The starting design was an 88-residue minibinder against a YfiR family protein from Cupriavidus.

Target sequence: MTAQPAPQRTDLVARVVFSLLGYARWPVERDPVQLCVDSTSRYSARLMEGGTLANGRPVRARQVDVLADMLHPACDALYIGAMNEARRKRLSGELTGRPVLVIAEEDFECEVGSMFCLNIRDQQISFRVNLDTLARSGVHVHPGVLQLGRRKGAPS

Starting binder sequence: SSKKRDEEAKKNLKKIKEYDKEFRKKIGKKEDEELTEKEEEELEKFMYEKAKEFMKEQGIPYDKEKAKALAEFFAYIGQGKAKAEIVA

A model of the two together, with the target as the first chain:
Amino acid sequence: MTAQPAPQRTDLVARVVFSLLGYARWPVERDPVQLCVDSTSRYSARLMEGGTLANGRPVRARQVDVLADMLHPACDALYIGAMNEARRKRLSGELTGRPVLVIAEEDFECEVGSMFCLNIRDQQISFRVNLDTLARSGVHVHPGVLQLGRRKGAPS
Amino acid sequence: SSKKRDEEAKKNLKKIKEYDKEFRKKIGKKEDEELTEKEEEELEKFMYEKAKEFMKEQGIPYDKEKAKALAEFFAYIGQGKAKAEIVA
Repeated sequence: MTAQPAPQRTDLVARVVFSLLGYARWPVERDPVQLCVDSTSRYSARLMEGGTLANGRPVRARQVDVLADMLHPACDALYIGAMNEARRKRLSGELTGRPVLVIAEEDFECEVGSMFCLNIRDQQISFRVNLDTLARSGVHVHPGVLQLGRRKGAPS
Repeated sequence: SSKKRDEEAKKNLKKIKEYDKEFRKKIGKKEDEELTEKEEEELEKFMYEKAKEFMKEQGIPYDKEKAKALAEFFAYIGQGKAKAEIVA
């Protein structure tokens, strides 16, 4: 009897995240791009299906539990749910030296550990970009990503 | 912690906007004038030096490729082309 996450939100999340991945380049490119999805995230059902980026690159999603285990060494990108500051700092420490693009589903401050932090609304998504985190990450992201700041969902 | 960090991020964003104004003053262009392709290249070189200064101030170890990437972001942000919110 629990409510399911709104399908519109899961669609929007997937569209934004796959778009962000399309703007990123890694020191060692993997095909498919390895998208690790934290098991506590709420709007990631469509991400878990994987897909193909606009640039033709495939994306393979896999579920991880970032709060319980060390991250899978093959993650190119990591989509995380809400977590407290102490856990964000620990995760950031574990990722030091690894070129992993971190996208947070819920991190209003966007100050620790995430390059992109989504603001998910019923009919639109926006995001914050942390330049300091990007500069430290080793992932090169094209600034055209800044034009993606607002995406609308399909009308119902 | 978040309030102090948020205030610093706002100050850093303001710096990036001021860098663009500084560049335009040097080449005699107004804020609303479109830059030529050559001027865009010069802007990126200018922003590269600013990115190095920024990285030093933030305690980010110097890396040529990181500075170049950040300079691209500075040029884009400074020209007012960003729709995303920026935290610096």

All structures and effects described here were computed from predictions of the interface, and none was measured.

The binder's third helix lay against the target, with F73, Y76 and I77 over a largely nonpolar patch that included target L131, P143 and L146. The following loop hydrogen-bonded to the backbone of target L146, and a terminal strand paired with target residues 127 to 131. Binder helix 1 sat near target E109 and E111, while binder Q58, I60 and K66 met target R136.

## Variant 1: K83N

Binder loop residue K83 made a backbone hydrogen bond with target L146. K83N left predicted binding about flat against the baseline, the best design so far, and was not kept. N83 retained that bond, which needs no particular side chain. It also bonded to the backbone of target Q147 and G149 and touched R150, without evident benefit.

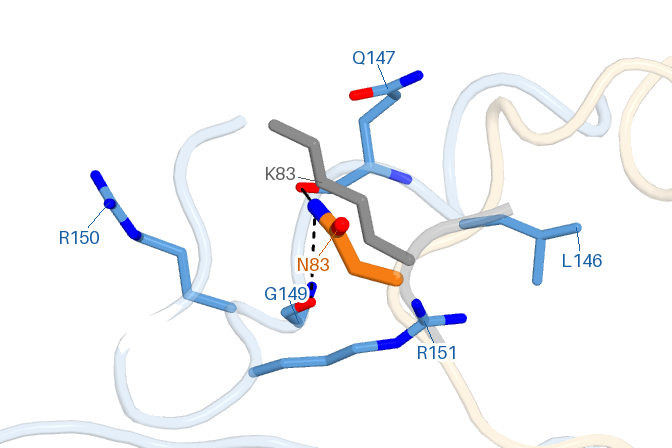
K83N near target L146, Q147, G149 and R150, with the old side chain gray, the new one orange and target residues blue. Dashes in these pictures mark polar contacts in a single prediction; the description keeps to bonds found in a majority of the models.

## Variant 2: I16A+E72V

In the binder, I16 of helix 1 grazed target L131, and E72 of helix 3 rested on target P143. Following I16A+E72V, predicted binding was greatly reduced, and the pair was dropped. The complex could not be modelled reliably, so contacts offered no explanation and neither mutation could be singled out.

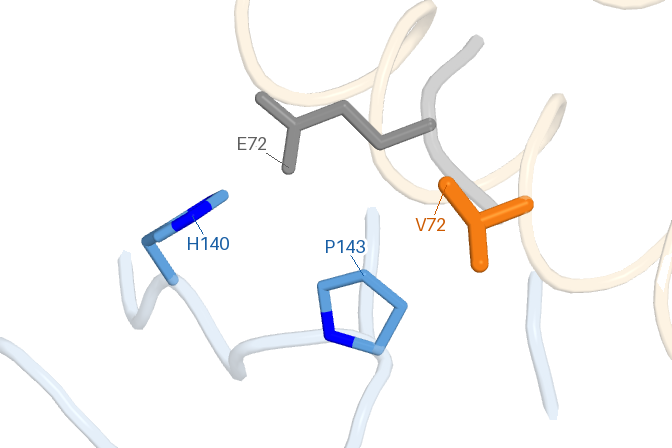
E72V with target H140 and P143.

## Variant 3: A84L+E85I

Binder loop residue A84 touched target F127 and L146, while E85 paired with the target strand and formed a salt bridge with its R128. The A84L+E85I variant looked like a worse binder than the baseline in the prediction and was set aside. L84 lay against target S126, I85 made only glancing contacts, and both lost their backbone bonds to the target. Together, the mutations appeared to displace this segment.

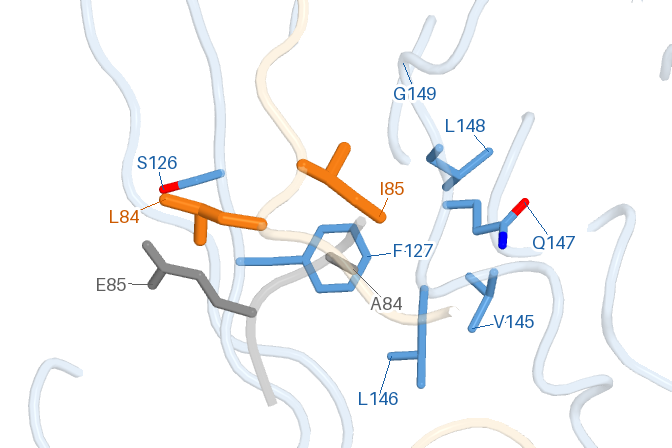
A84L+E85I near target S126, F127 and L146, with the old binder laid onto the new pose.

## Variant 4: Y76L

Y76, in binder helix 3, lay across target P143, L146 and Q147 and hydrogen-bonded to Q147. Y76L sent predicted binding far below the baseline and was discarded. No dependable pose emerged. The shorter, branched leucine may have been a poor substitute for a flat ring on this surface.

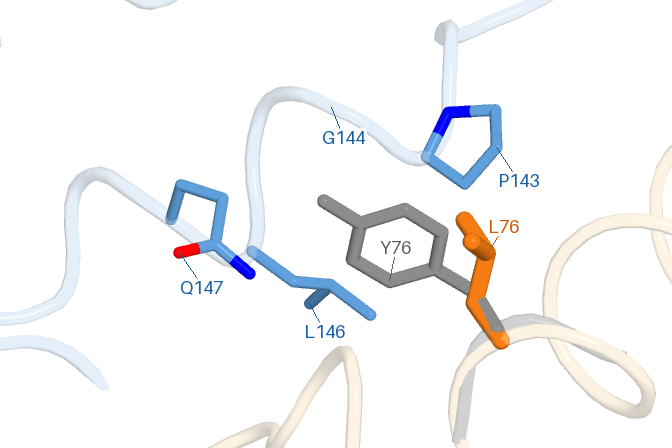
Y76L laid onto the earlier design's pose, with target P143, G144, L146 and Q147.

## Variant 5: F73I+Y76T

F73, in binder helix 3, sat among target L131, L134, V141, H142, P143, V145 and L146, and nearby Y76 reached target Q147. Following F73I+Y76T, predicted binding was reduced, and the baseline stood. I73 reached only target P143 and L146, and T76 only L146. Thinner hydrophobic packing was a likely cause, although the two effects were not separated.

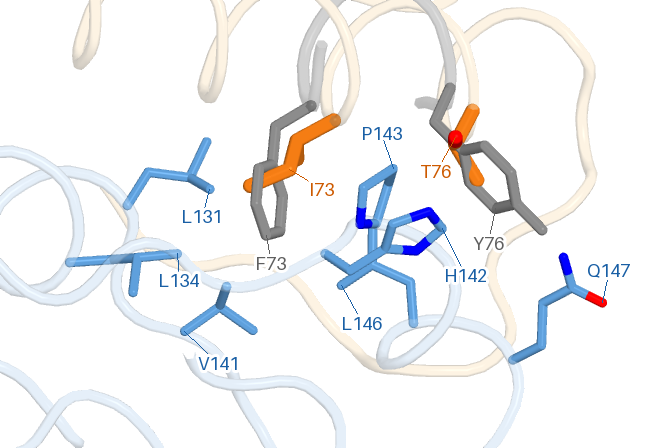
F73I+Y76T with target L131, L134, V141, P143, L146 and Q147.

## Variant 6: A84I

Binder A84 nestled against target F127 and L146 and shared a backbone bond with the latter. The modelled A84I variant looked like neither a better nor a worse binder than the baseline and was not retained. I84 added contact with target V129 and G149, but its backbone bond was lost, as was that between binder E85 and target F127. These changes may have cancelled out.

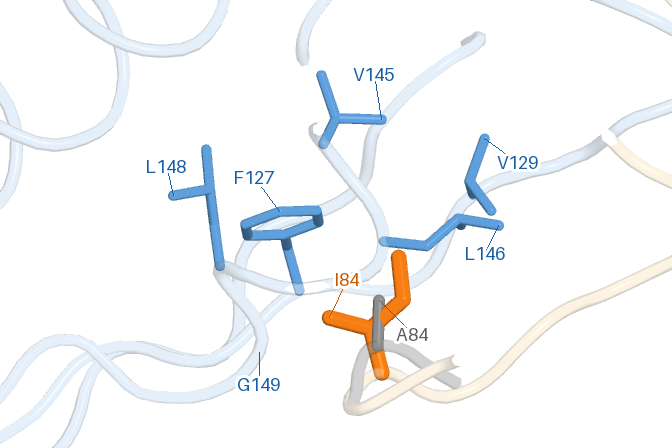
A84I with target F127, V129, L146 and G149.

## Variant 7: E72K+E85I

Binder E72 touched target P143, and binder E85 paired its charge with target R128. E72K+E85I brought predicted binding down from the baseline and was rejected. K72 still touched the proline and I85 kept the strand pairing, but the salt bridge was gone. That loss plausibly mattered, though the charge reversal at position 72 could also have contributed.

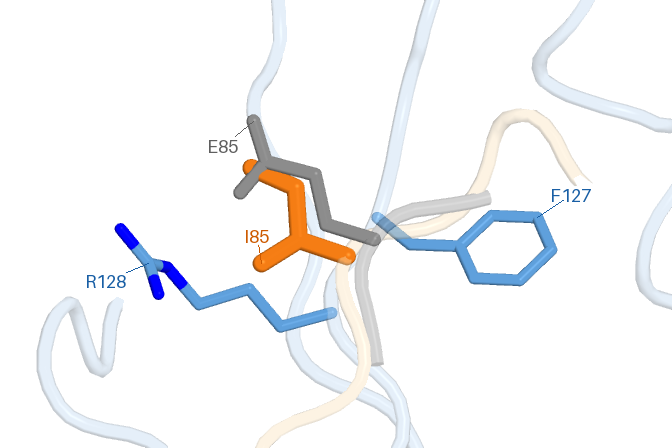
E85I with target F127 and R128.

## Variant 8: I60D+Y76V

Binder loop residue I60 leaned on target R136, and Y76 covered target P143, L146 and Q147. Following I60D+Y76V, predicted binding was sharply reduced, and neither mutation was kept. The binder's placement was uncertain. Both mutations removed nonpolar surface, and either might have been responsible.

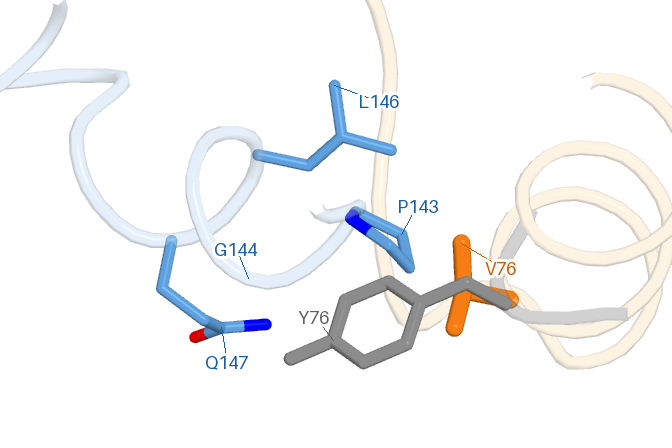
Y76V laid onto the earlier design's pose, with target P143, G144, L146 and Q147.

## Variant 9: D6N

D6, in binder helix 1, held a negative charge close to target E109. The D6N variant was predicted to bind about as well as the baseline and was not adopted. Neutral N6 only brushed target E109 and E111, and the result suggested that the original repulsion had cost little.

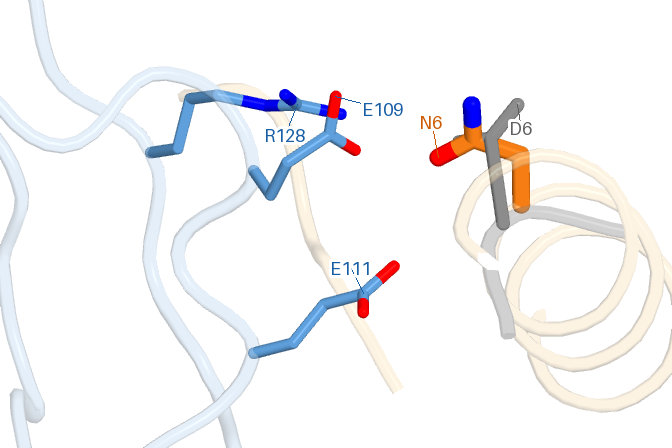
D6N with target E109, E111 and R128.

## Variant 10: I60E+K83S

In two binder loops, I60 contacted target R136 and K83 bonded through its backbone to target L146. I60E+K83S put predicted binding far below the baseline and was dropped. No trustworthy pose was available to explain this. Both variants with an acidic residue 60 had fared badly, hinting at a nonpolar preference there, but each carried another mutation.

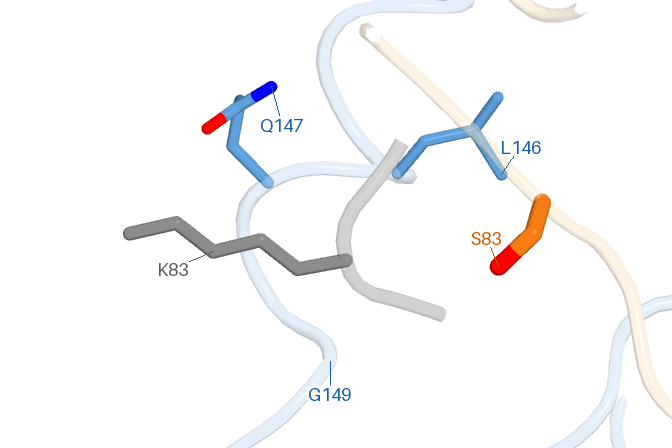
K83S laid onto the earlier design's pose, with target L146, Q147 and G149.

## Variant 11: Y76F

Binder Y76 combined packing against target P143 and L146 with a hydrogen bond to Q147. Following Y76F, predicted binding was essentially unaltered, and tyrosine stayed. F76 lost the hydrogen bond but kept the packing and also touched target G144, implying that the hydroxyl was dispensable.

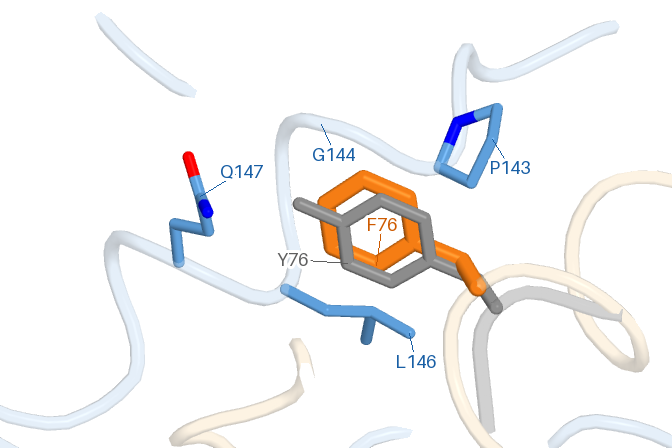
Y76F with target P143, G144, L146 and Q147.

## Variant 12: A69N

A69, in binder helix 3, scarcely reached target H140. In the prediction, the A69N variant looked like a far better binder than the baseline, which it replaced. N69 lay against target H140 and hydrogen-bonded both to it and to the backbone of V141. Its amide probably satisfied polar groups beside the hydrophobic patch, which a methyl group could not do.

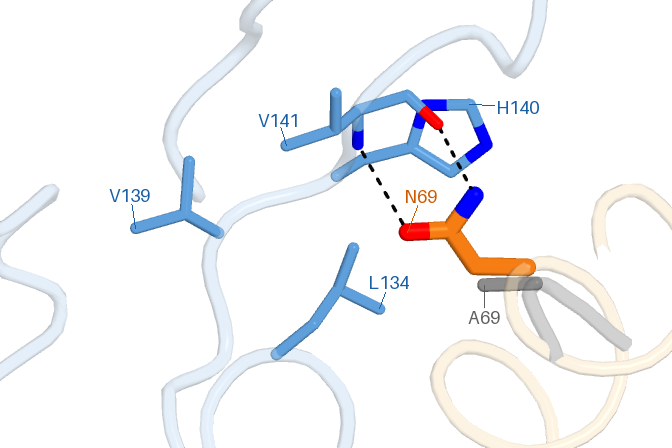
A69N with target L134, V139, H140 and V141.

## Variant 13: N69Q

Binder N69 bridged target H140 and the V141 backbone. N69Q took predicted binding down from the baseline, so asparagine remained. Q69 kept the bond to target V141 and touched L134, but neither it nor binder E72 still hydrogen-bonded to target H140. The extra methylene seemed to spoil the geometry around the histidine.

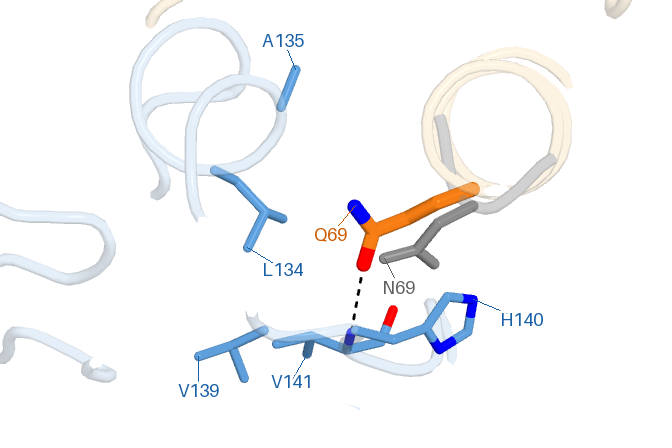
N69Q with target L134, A135, H140 and V141.

## Variant 14: E8R+Q58K

E8, in binder helix 1, had no consistent target contact, and Q58 in helix 2 bonded through its backbone to target R136. Following E8R+Q58K, predicted binding was enhanced, and both entered the baseline. R8 formed salt bridges with target E109 and E111 and bonded to the E109 backbone. K58 kept its backbone bond and added contact with target D132. Positive charge likely suited these acidic sites, though neither mutation was tested alone.

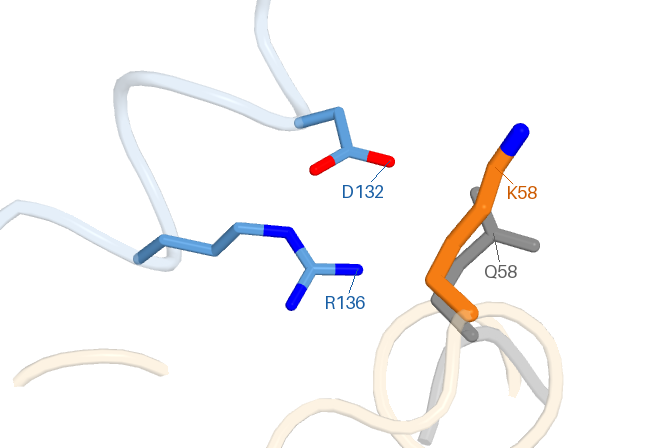
Q58K with target D132 and R136.

## Variant 15: N12L

N12, in binder helix 1, made no lasting contact with the target. The modelled N12L variant looked like a better binder than the baseline and was carried forward. L12 reached target L131, and binder V87 gained a backbone bond to the same residue. Burying more of that leucine probably outweighed the losses, which included the salt bridge from binder R8 to target E111.

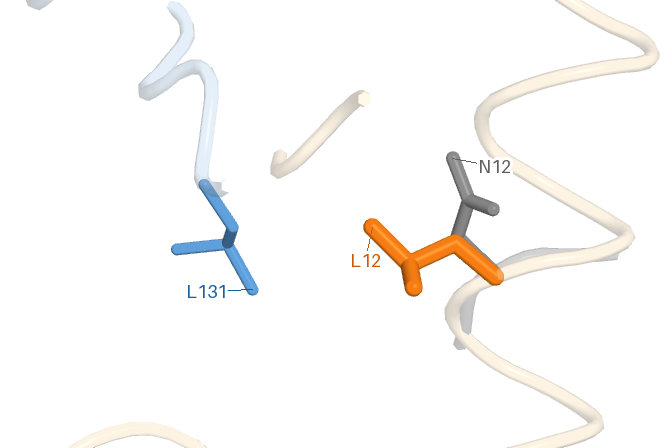
N12L with target L131.

## Variant 16: Y76T+V87Q

Binder Y76 spanned target P143, G144, L146 and Q147, while strand residue V87 touched target C110 and N130. Y76T+V87Q left predicted binding roughly flat against the baseline and was not kept. T76 touched only target L146, whereas Q87 preserved the strand pairing and added a hydrogen bond to target R128. New polar contacts, including salt bridges from binder helix 1, may have offset the lost ring, or this baseline may have depended on it less.

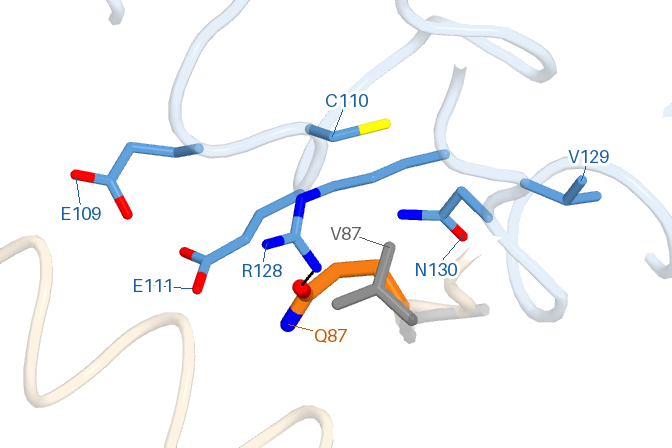
V87Q with target C110, E111, R128, V129 and N130.

## Final design and target preferences

The best design was variant 15, carrying E8R+N12L+Q58K+A69N. It was predicted to bind far better than the start, with a confidently modelled interface.

Final binder sequence: SSKKRDERAKKLLKKIKEYDKEFRKKIGKKEDEELTEKEEEELEKFMYEKAKEFMKEKGIPYDKEKAKNLAEFFAYIGQGKAKAEIVA

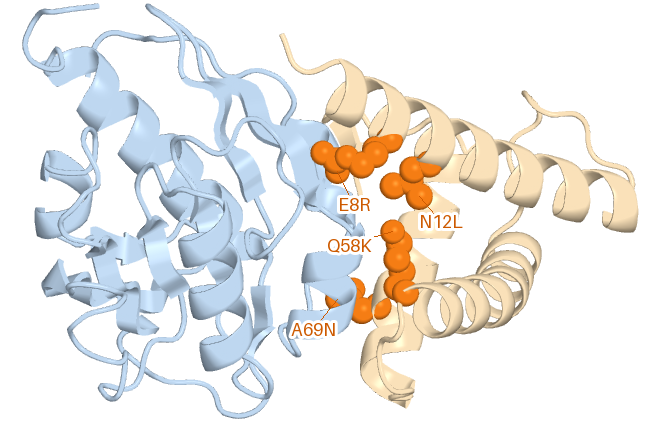
The final complex, with the target pale blue, the binder pale orange and side chains that differ from the start as orange spheres.

The predictions favored a hydrophobic center over target L131, P143 and L146, supplied by binder F73, Y76 and I77 and extended by L12. At binder position 76, phenylalanine served as well as tyrosine, and threonine was tolerated alongside V87Q in the improved design. Around this center, they favored asparagine at 69 for target H140 and V141, and basic residues at 8 and 58, tested as a pair, near the target's acidic groups. The best design also retained strand pairing through binder E85 and V87, with the glutamate facing target R128.

The predictions argued against leucine at binder position 76 and glutamine in place of N69. On the weaker evidence of paired mutations, they also disfavored acidic residues at 60, isoleucine at 73 or 85, and I16A+E72V. Extra contacts at 83 or 84 brought no predicted gain.